# Shaping a minibinder against thymidylate kinase

The starting design is a 65-residue minibinder aimed at thymidylate kinase, an enzyme that phosphorylates thymidine monophosphate.

Target sequence: MSKGFLVSLEGPEGAGKTSVLEALLPILEEKGVEVLTTREPGGVLIGEKIREVILDPSHTQMDAKTELLLYIASRRQHLVEKVLPALEAGKLVIMDRFIDSSVAYQGFGRGLDIEAIDWLNQFATDGLKPDLTLYFDIEVEEGLARIAANSDREVNRLDLEGLDLHKKVRQGYLSLLDKEGNRIVKIDASLPLEQVVETTKAVLFDGMGLAK

Starting binder sequence: MAISKKELVEMLRAVADAIEERPDRYSPEELRRIRERFEQWYERAPGGSEADAELFEELLRRLER

The binder lays two helices against the target helix running from Glu141 to Ala149. From the binder's first helix, Met11, Ala14, Val15, Ala18 and Ile19 cover target Glu141, Leu144 and Ala145. In the connecting loop, Arg25 and Tyr26 meet target Glu142. From the second helix, Arg33, Ile34, Arg37, Phe38 and Trp41 gather around target Ala148 and Ala149, while the binder's N-terminus rests on target Leu160.

All structures and binding effects described here come from computation, and none is an experimental measurement. Each variant is compared with the working design, the best one up to that point. Mutations are always in the binder, and residues numbered above 100 always belong to the target.

## 1. Positions 26 and 30

The first variant changes tyrosine 26 to glycine and glutamate 30 to arginine, and predicted affinity is much lower. No reliable bound arrangement emerges. Tyr26 hydrogen-bonds to target Glu142 and covers Ala145, whereas Glu30 only grazes Ala149. Losing the ring and loosening the loop is a plausible cause, although the arginine may contribute.

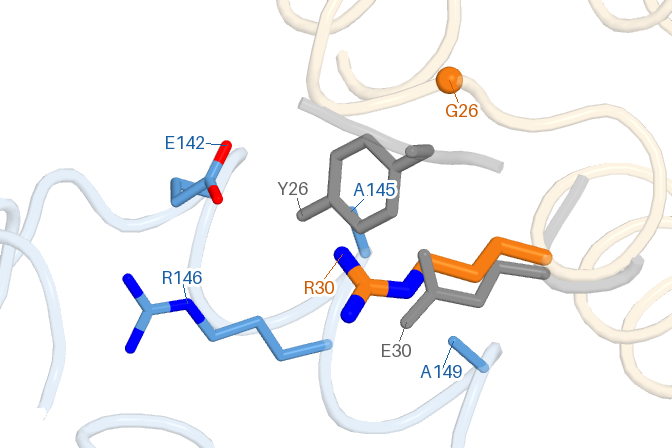
Tyrosine 26 to glycine and glutamate 30 to arginine, overlaid on the earlier pose near target Glu142, Ala145 and Ala149, with old side chains gray, new ones orange and target residues blue. Dashes in these pictures mark polar contacts in a single prediction; the text goes by what most predictions agree on, which may be fewer bonds.

## 2. Positions 15 and 34

With valine 15 to isoleucine and isoleucine 34 to phenylalanine, the variant comes out far behind in the prediction. Val15 sits on target Ala145, and Ile34 on Ala148 and Ala149. Both replacements add bulk against a close-fitting helix, but the model cannot place the variant with confidence, so the source of the trouble is unclear.

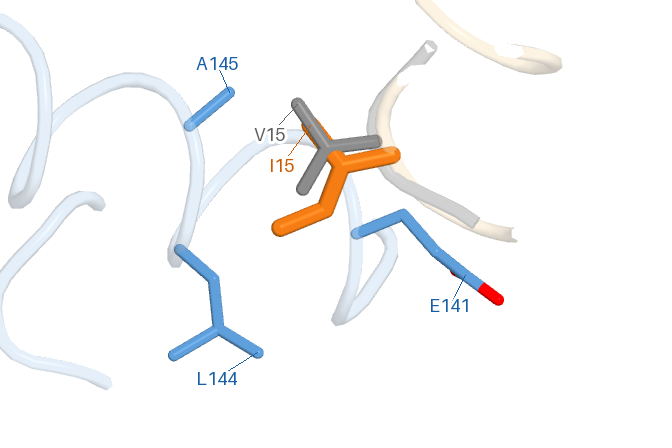
Valine 15 to isoleucine, beside target Glu141, Leu144 and Ala145.

## 3. Positions 1 and 33

Mutating methionine 1 to glycine and arginine 33 to asparagine makes computed binding go up. Gly1 gives up the methionine's contact with target Leu160 and forms a backbone hydrogen bond with target Thr60. Asn33 keeps the arginine's packing on Ala149 and its hydrogen bond to that backbone, so a short polar side chain appears sufficient. Binder Tyr26 and Glu30 also settle onto Ala149. Both mutations enter the working design.

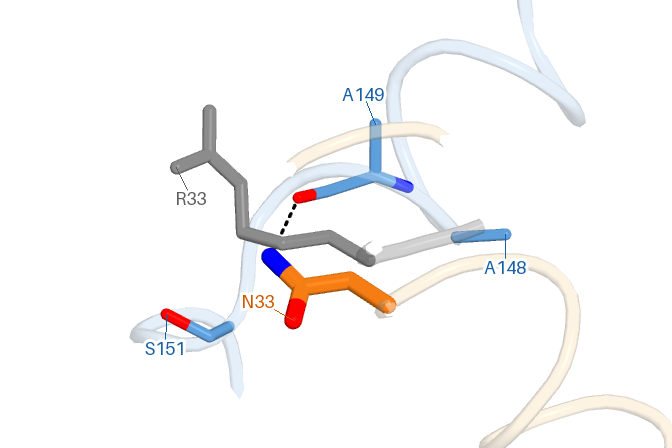
Arginine 33 to asparagine, beside target Ala148, Ala149 and Ser151.

## 4. Positions 18 and 26

The predicted effect of alanine 18 to phenylalanine with tyrosine 26 to phenylalanine is positive. Ala18 reaches only target Glu141, but Phe18 spreads across Glu139, Glu141 and Glu142. Glutamates have nonpolar carbons below their charged tips, and a flat ring can rest on these. Phe26 loses the hydrogen bond to Glu142 and lies on Ala145 and Arg146, while binder Ile34 gains contact with Ala145. Broader packing seems to outweigh the lost bond, and both phenylalanines are carried forward.

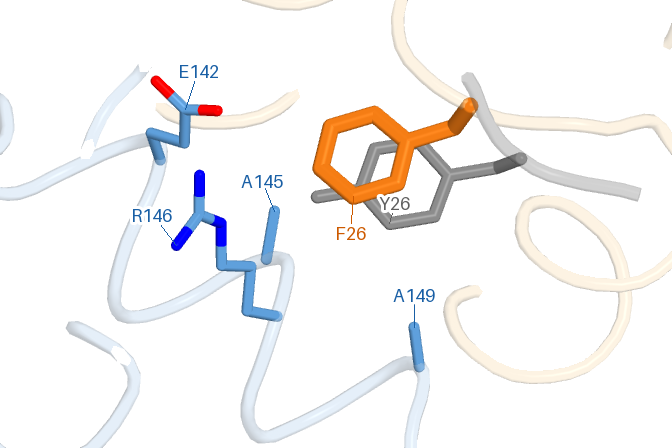
Tyrosine 26 to phenylalanine, among target Glu142, Ala145, Arg146 and Ala149.

## 5. Positions 18 and 37

Computed binding goes down sharply with phenylalanine 18 to leucine and arginine 37 to glutamine. Leu18 retains only target Glu142 from the ring's footprint. Gln37 still rests on Ala148 but lacks the arginine's hydrogen bonds to the backbone of Asn150 and Ser151. Those residues lie just past the end of the target helix, where exposed carbonyls typically welcome a long, positive donor. Either loss could account for the drop.

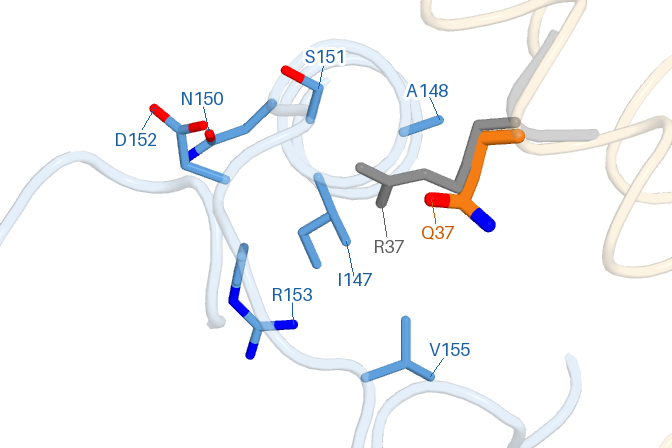
Arginine 37 to glutamine, near target Ala148, Asn150 and Ser151.

## 6. Positions 38 and 41

A variant carrying phenylalanine 38 to methionine and tryptophan 41 to valine comes out behind in the prediction. Phe38 packs against target Ala148, and Trp41 spans Ala148, Val155 and Leu160. Met38 makes no lasting contact, and Val41 merely brushes Leu160. Nonpolar character alone is apparently insufficient here, since the side chains must also reach the target.

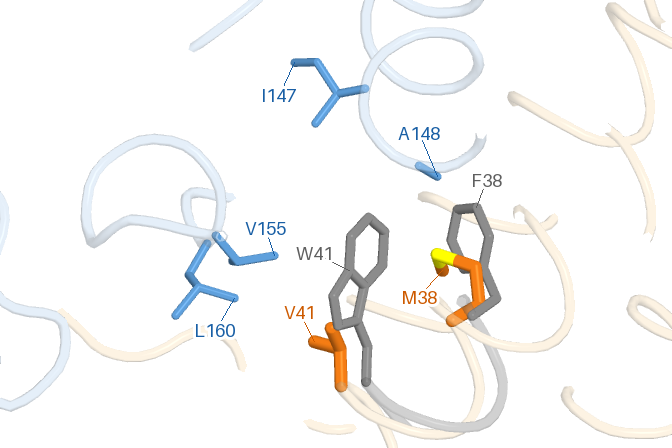
Phenylalanine 38 to methionine and tryptophan 41 to valine, facing target Ala148, Val155 and Leu160.

## 7. Positions 18 and 25

For phenylalanine 18 to isoleucine with arginine 25 to histidine, the predicted effect is strongly negative. Ile18 keeps target Glu141 and Glu142 but loses Glu139. His25, probably neutral, offers Glu142 a hydrogen bond in place of a salt bridge. Binder Arg22 picks up a bridge to Glu142, but Glu21 now lies near the like-charged Glu139. The acidic patch seems less well covered and less well matched in charge.

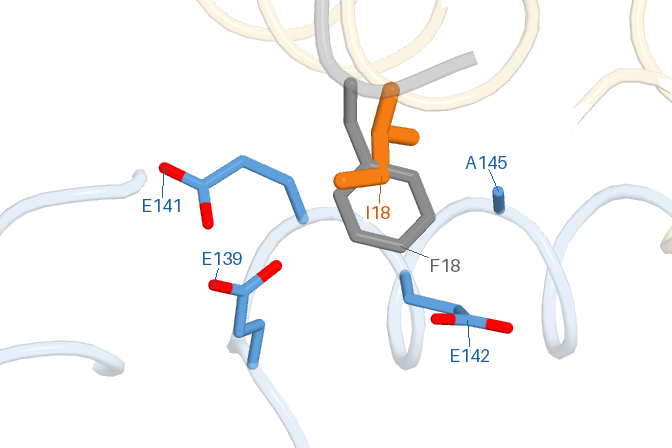
Phenylalanine 18 to isoleucine, over target Glu139, Glu141 and Glu142.

## 8. Positions 11 and 37

Changing methionine 11 to isoleucine and arginine 37 to leucine leaves predicted affinity far lower. Met11 reaches target Leu144, while the shorter, branched Ile11 touches Gly162 instead. Leu37 preserves packing on Ala148, but its side chain cannot hydrogen-bond to the backbone of Asn150 or Ser151. As with glutamine at this position, touching Ala148 appears to be only part of the arginine's job.

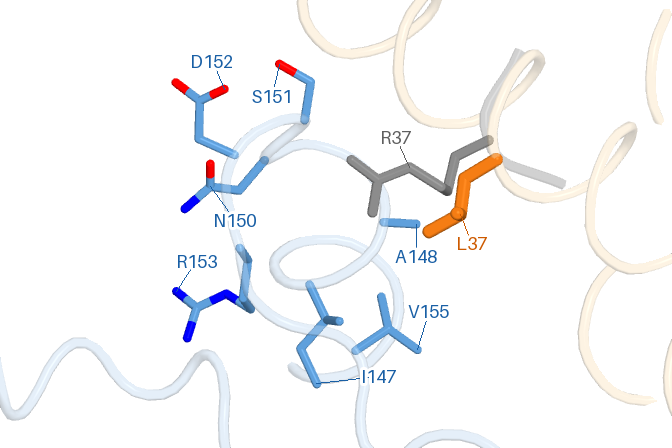
Arginine 37 to leucine, near target Ala148, Asn150 and Ser151.

## 9. Positions 3 and 30

With isoleucine 3 to glutamate and glutamate 30 to methionine, computed binding goes down. Glu3 stays on target Leu160 and also touches Arg157, without forming a salt bridge. Met30 rests on Ala149 as the glutamate does. Elsewhere, binder Phe26 loses Arg146 and Ile34 loses Ala145. These indirect losses may matter, because contacts at the mutated sites explain little.

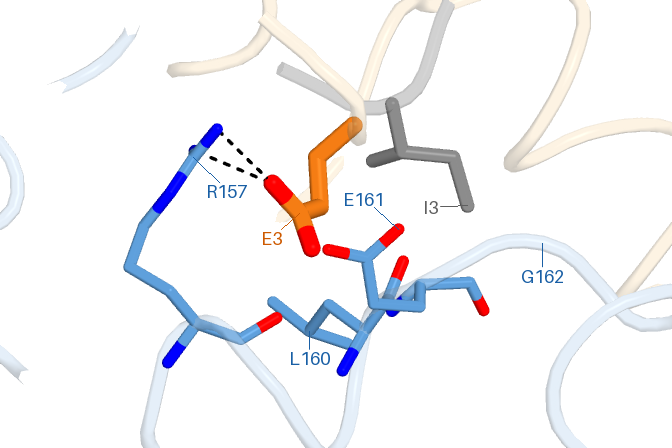
Isoleucine 3 to glutamate, beside target Arg157 and Leu160.

## 10. Positions 18 and 26

Phenylalanine 18 to glutamine, paired with phenylalanine 26 to aspartate, has a large negative predicted effect. The model finds no dependable way to seat the binder. The rings that cover the target's glutamate patch, Ala145 and Arg146 are both gone, and the aspartate would bring negative charge near Glu142. Lost packing and repulsion are both reasonable explanations.

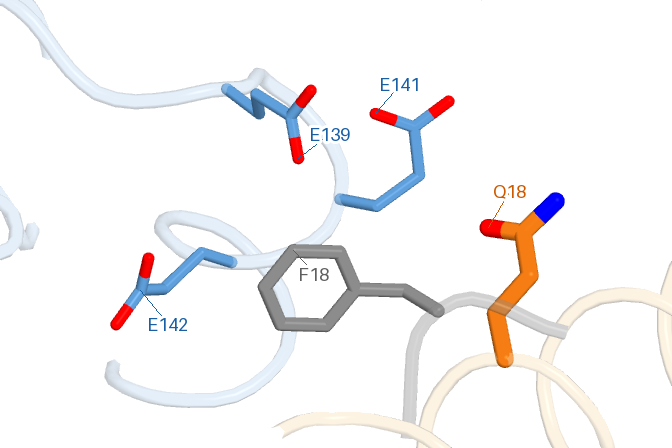
Phenylalanine 18 to glutamine, overlaid on the earlier pose at target Glu139, Glu141 and Glu142.

## 11. Positions 26 and 30

The combination of phenylalanine 26 to tyrosine and glutamate 30 to glutamine comes out behind in the prediction. Tyr26 keeps target Ala145 but loses Arg146, and its original hydrogen bond to Glu142 does not return. Gln30 maintains contact with Ala149. Binder Phe18 also slips off Glu139, and Ile34 off Ala145. An unpaired hydroxyl may disturb the fit, though the glutamine's effect cannot be separated out.

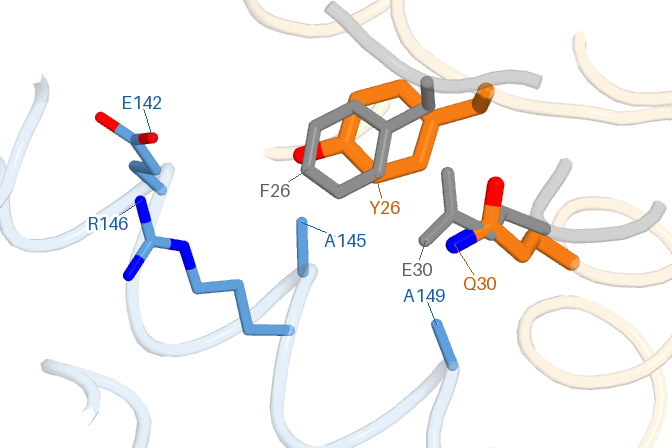
Phenylalanine 26 to tyrosine and glutamate 30 to glutamine, along target Glu142, Ala145, Arg146 and Ala149.

## 12. Positions 34 and 38

Predicted affinity is much lower after isoleucine 34 to valine and phenylalanine 38 to leucine. Val34 holds target Ala148 and Ala149 but no longer reaches Ala145, and Leu38 hardly meets Ala148. Alanines project very little, so the binder must supply the volume that fills the space around them. Trimming both side chains probably leaves that space underfilled, despite some new packing elsewhere.

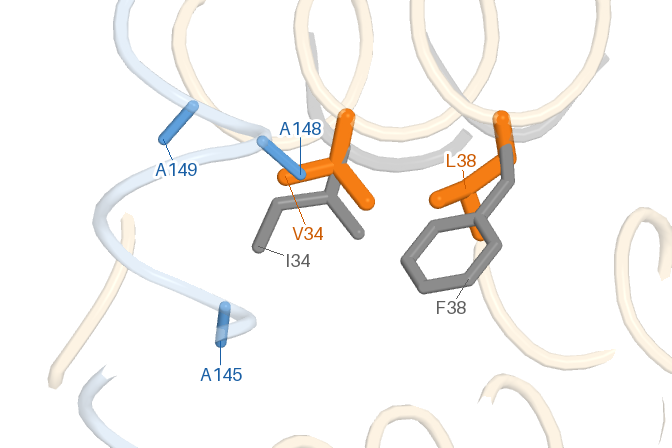
Isoleucine 34 to valine and phenylalanine 38 to leucine, opposite target Ala145, Ala148 and Ala149.

## 13. Positions 26 and 37

When the mutations are phenylalanine 26 to glutamine and arginine 37 to glutamate, computed binding goes down steeply. No trustworthy complex results, so the new contacts are unknown. The glutamine removes the ring from target Ala145 and Arg146. The glutamate cannot donate hydrogen bonds to the backbone of Asn150 and Ser151, and its charge is likely ill suited to the carbonyl end of a helix.

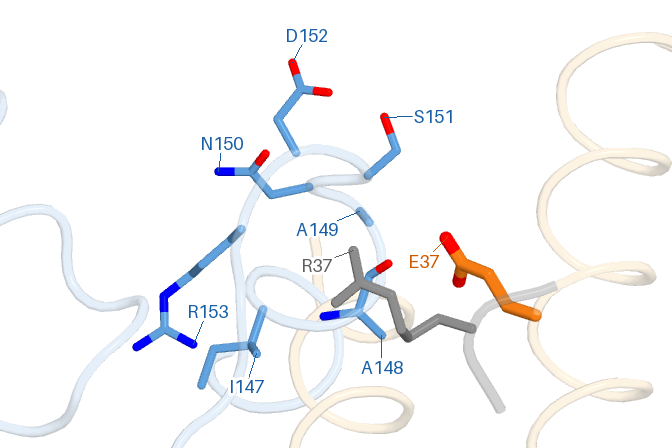
Arginine 37 to glutamate, overlaid on the earlier pose near target Ala148, Asn150 and Ser151.

## 14. Positions 18 and 22

The variant with phenylalanine 18 to arginine and arginine 22 to glutamine comes out far behind in the prediction. Arg18 forms salt bridges with target Glu139 and Glu142 and packs on Glu141. Gln22 gives up the bridge to Glu139 and only skims Glu142, while binder Ile34 loses Ala145. Exposed salt bridges compete with water, which may be why the new ones fail to repay the loss of the ring and of Arg22.

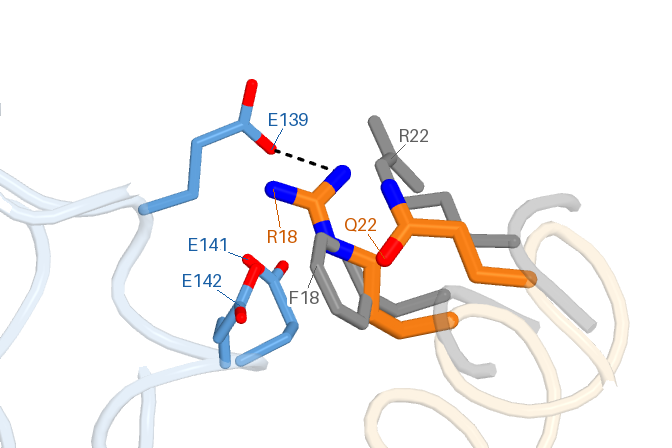
Phenylalanine 18 to arginine and arginine 22 to glutamine, at target Glu139, Glu141 and Glu142.

## 15. Positions 15 and 21

With valine 15 to isoleucine and glutamate 21 to arginine, predicted affinity is higher. Ile15 keeps target Ala145 and extends to Leu144. Glu21 has no stable partner, whereas Arg21 takes over the salt bridge to Glu139 from binder Arg22. This replaces a negative charge beside the acidic patch with a positive one while Phe18 stays in place. Both mutations join the working design. Since Ile15 is accommodated here, Phe34 becomes the likelier cause of trouble in variant 2, although the surrounding sequence differs.

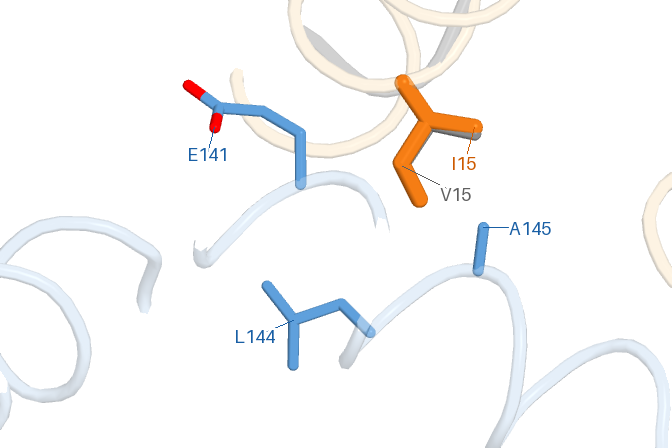
Valine 15 to isoleucine, against target Glu141, Leu144 and Ala145.

## 16. Positions 14 and 18

Alanine 14 to lysine together with phenylalanine 18 to asparagine has a strongly negative predicted effect. Ala14 fits against target Glu141 and Leu163. Lys14 gains a salt bridge to Glu141, but it leaves Leu163 and approaches the like-charged Lys167. Asn18 only grazes Glu139 and Glu142. Again, a new charge pair does not appear to compensate for lost packing.

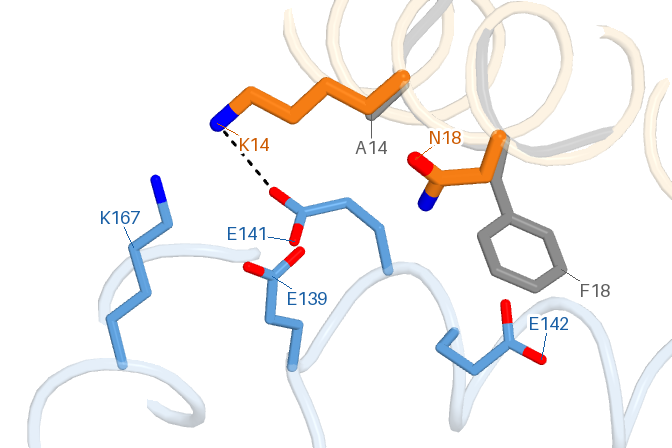
Alanine 14 to lysine and phenylalanine 18 to asparagine, with the old binder overlaid on the new pose near target Glu139, Glu141, Glu142 and Lys167.

## 17. Positions 15 and 30

Computed binding goes down by a wide margin with isoleucine 15 to leucine and glutamate 30 to leucine. Leu15 retains target Ala145 but misses Leu144, and Leu30 scarcely touches Ala149. Binder Ala14 and Phe26 also lose contacts, while Ile3 and Glu7 find Arg157, suggesting that the binder shifts. Leucine and isoleucine are the same size, so any cost at position 15 probably comes from where the side chain branches.

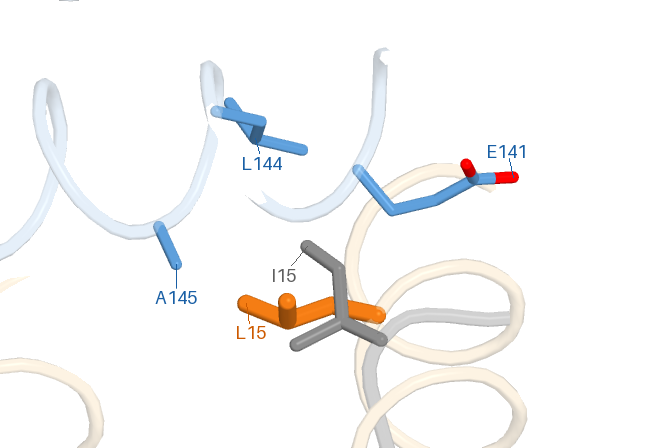
Isoleucine 15 to leucine, beside target Glu141, Leu144 and Ala145.

## 18. Positions 33 and 34

Mutating asparagine 33 to arginine and isoleucine 34 to arginine gives a far lower predicted affinity. Arg33 lacks the asparagine's hydrogen bond to the backbone of target Ala149. Arg34 just brushes Ala148, where the isoleucine covers Ala145, Ala148 and Ala149. The salt bridge from binder Arg21 to Glu139 also disappears. Because Arg33 makes its hydrogen bond in the starting design, the likelier problem is the charge at position 34, facing a nonpolar surface.

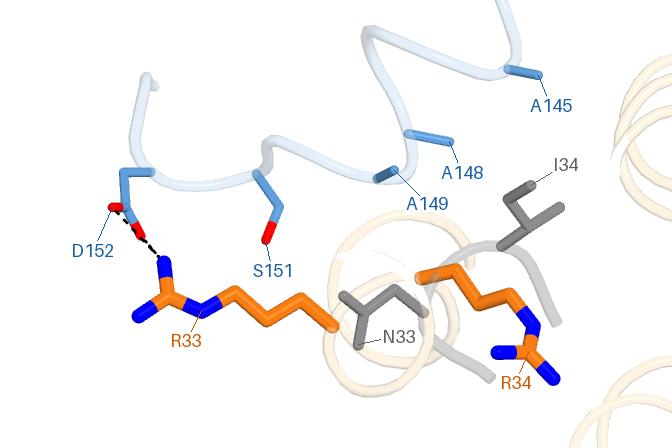
Asparagine 33 to arginine and isoleucine 34 to arginine, near target Ala145, Ala148, Ala149 and Ser151.

## The resulting design

The best design is variant 15, which carries Gly1, Ile15, Phe18, Arg21, Phe26 and Asn33. It comes out far ahead of the starting design in the prediction, and its interface is modelled with confidence.

Final binder sequence: GAISKKELVEMLRAIADFIERRPDRFSPEELRNIRERFEQWYERAPGGSEADAELFEELLRRLER

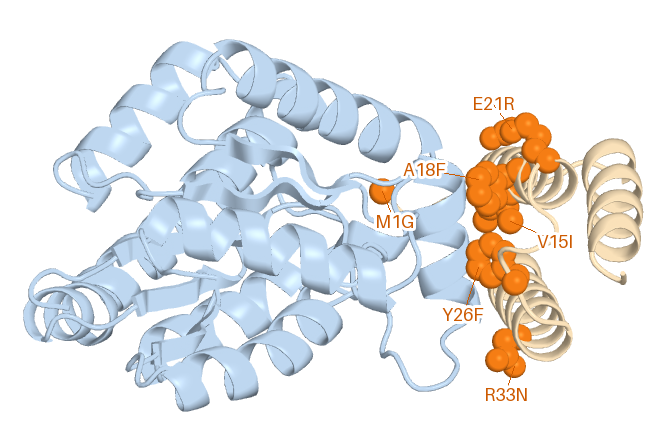
The final complex, with the target pale blue, the binder pale orange and the side chains that differ from the start as orange spheres.

## What the predictions favor

Every variant changes a pair of residues, so preferences at single positions are inferences. At the center, the predictions favor close nonpolar packing on target Leu144, Ala145, Ala148 and Ala149. The binder supplies this through a long methionine at 11, isoleucines at 15 and 34, and aromatic rings at 26, 38 and 41. Ile3 and Trp41 extend the cover to target Leu160, and the small Ala14 fits against Leu163.

The target's acidic patch of Glu139, Glu141 and Glu142 is best served in the models by phenylalanine at binder position 18, flanked by arginines at 21 and 25. At the other end of the target helix, the backbone of Ala149 and Asn150 calls for hydrogen-bond donors, with a compact asparagine at binder position 33 and a long arginine at 37.

The predictions argue against giving up the aromatic rings, even for new salt bridges, and against replacing Arg37. They also discourage shrinking, enlarging or charging position 34, and treating leucine as interchangeable with isoleucine at 15. The favored binder keeps its core tightly filled and its positive charges around the rim.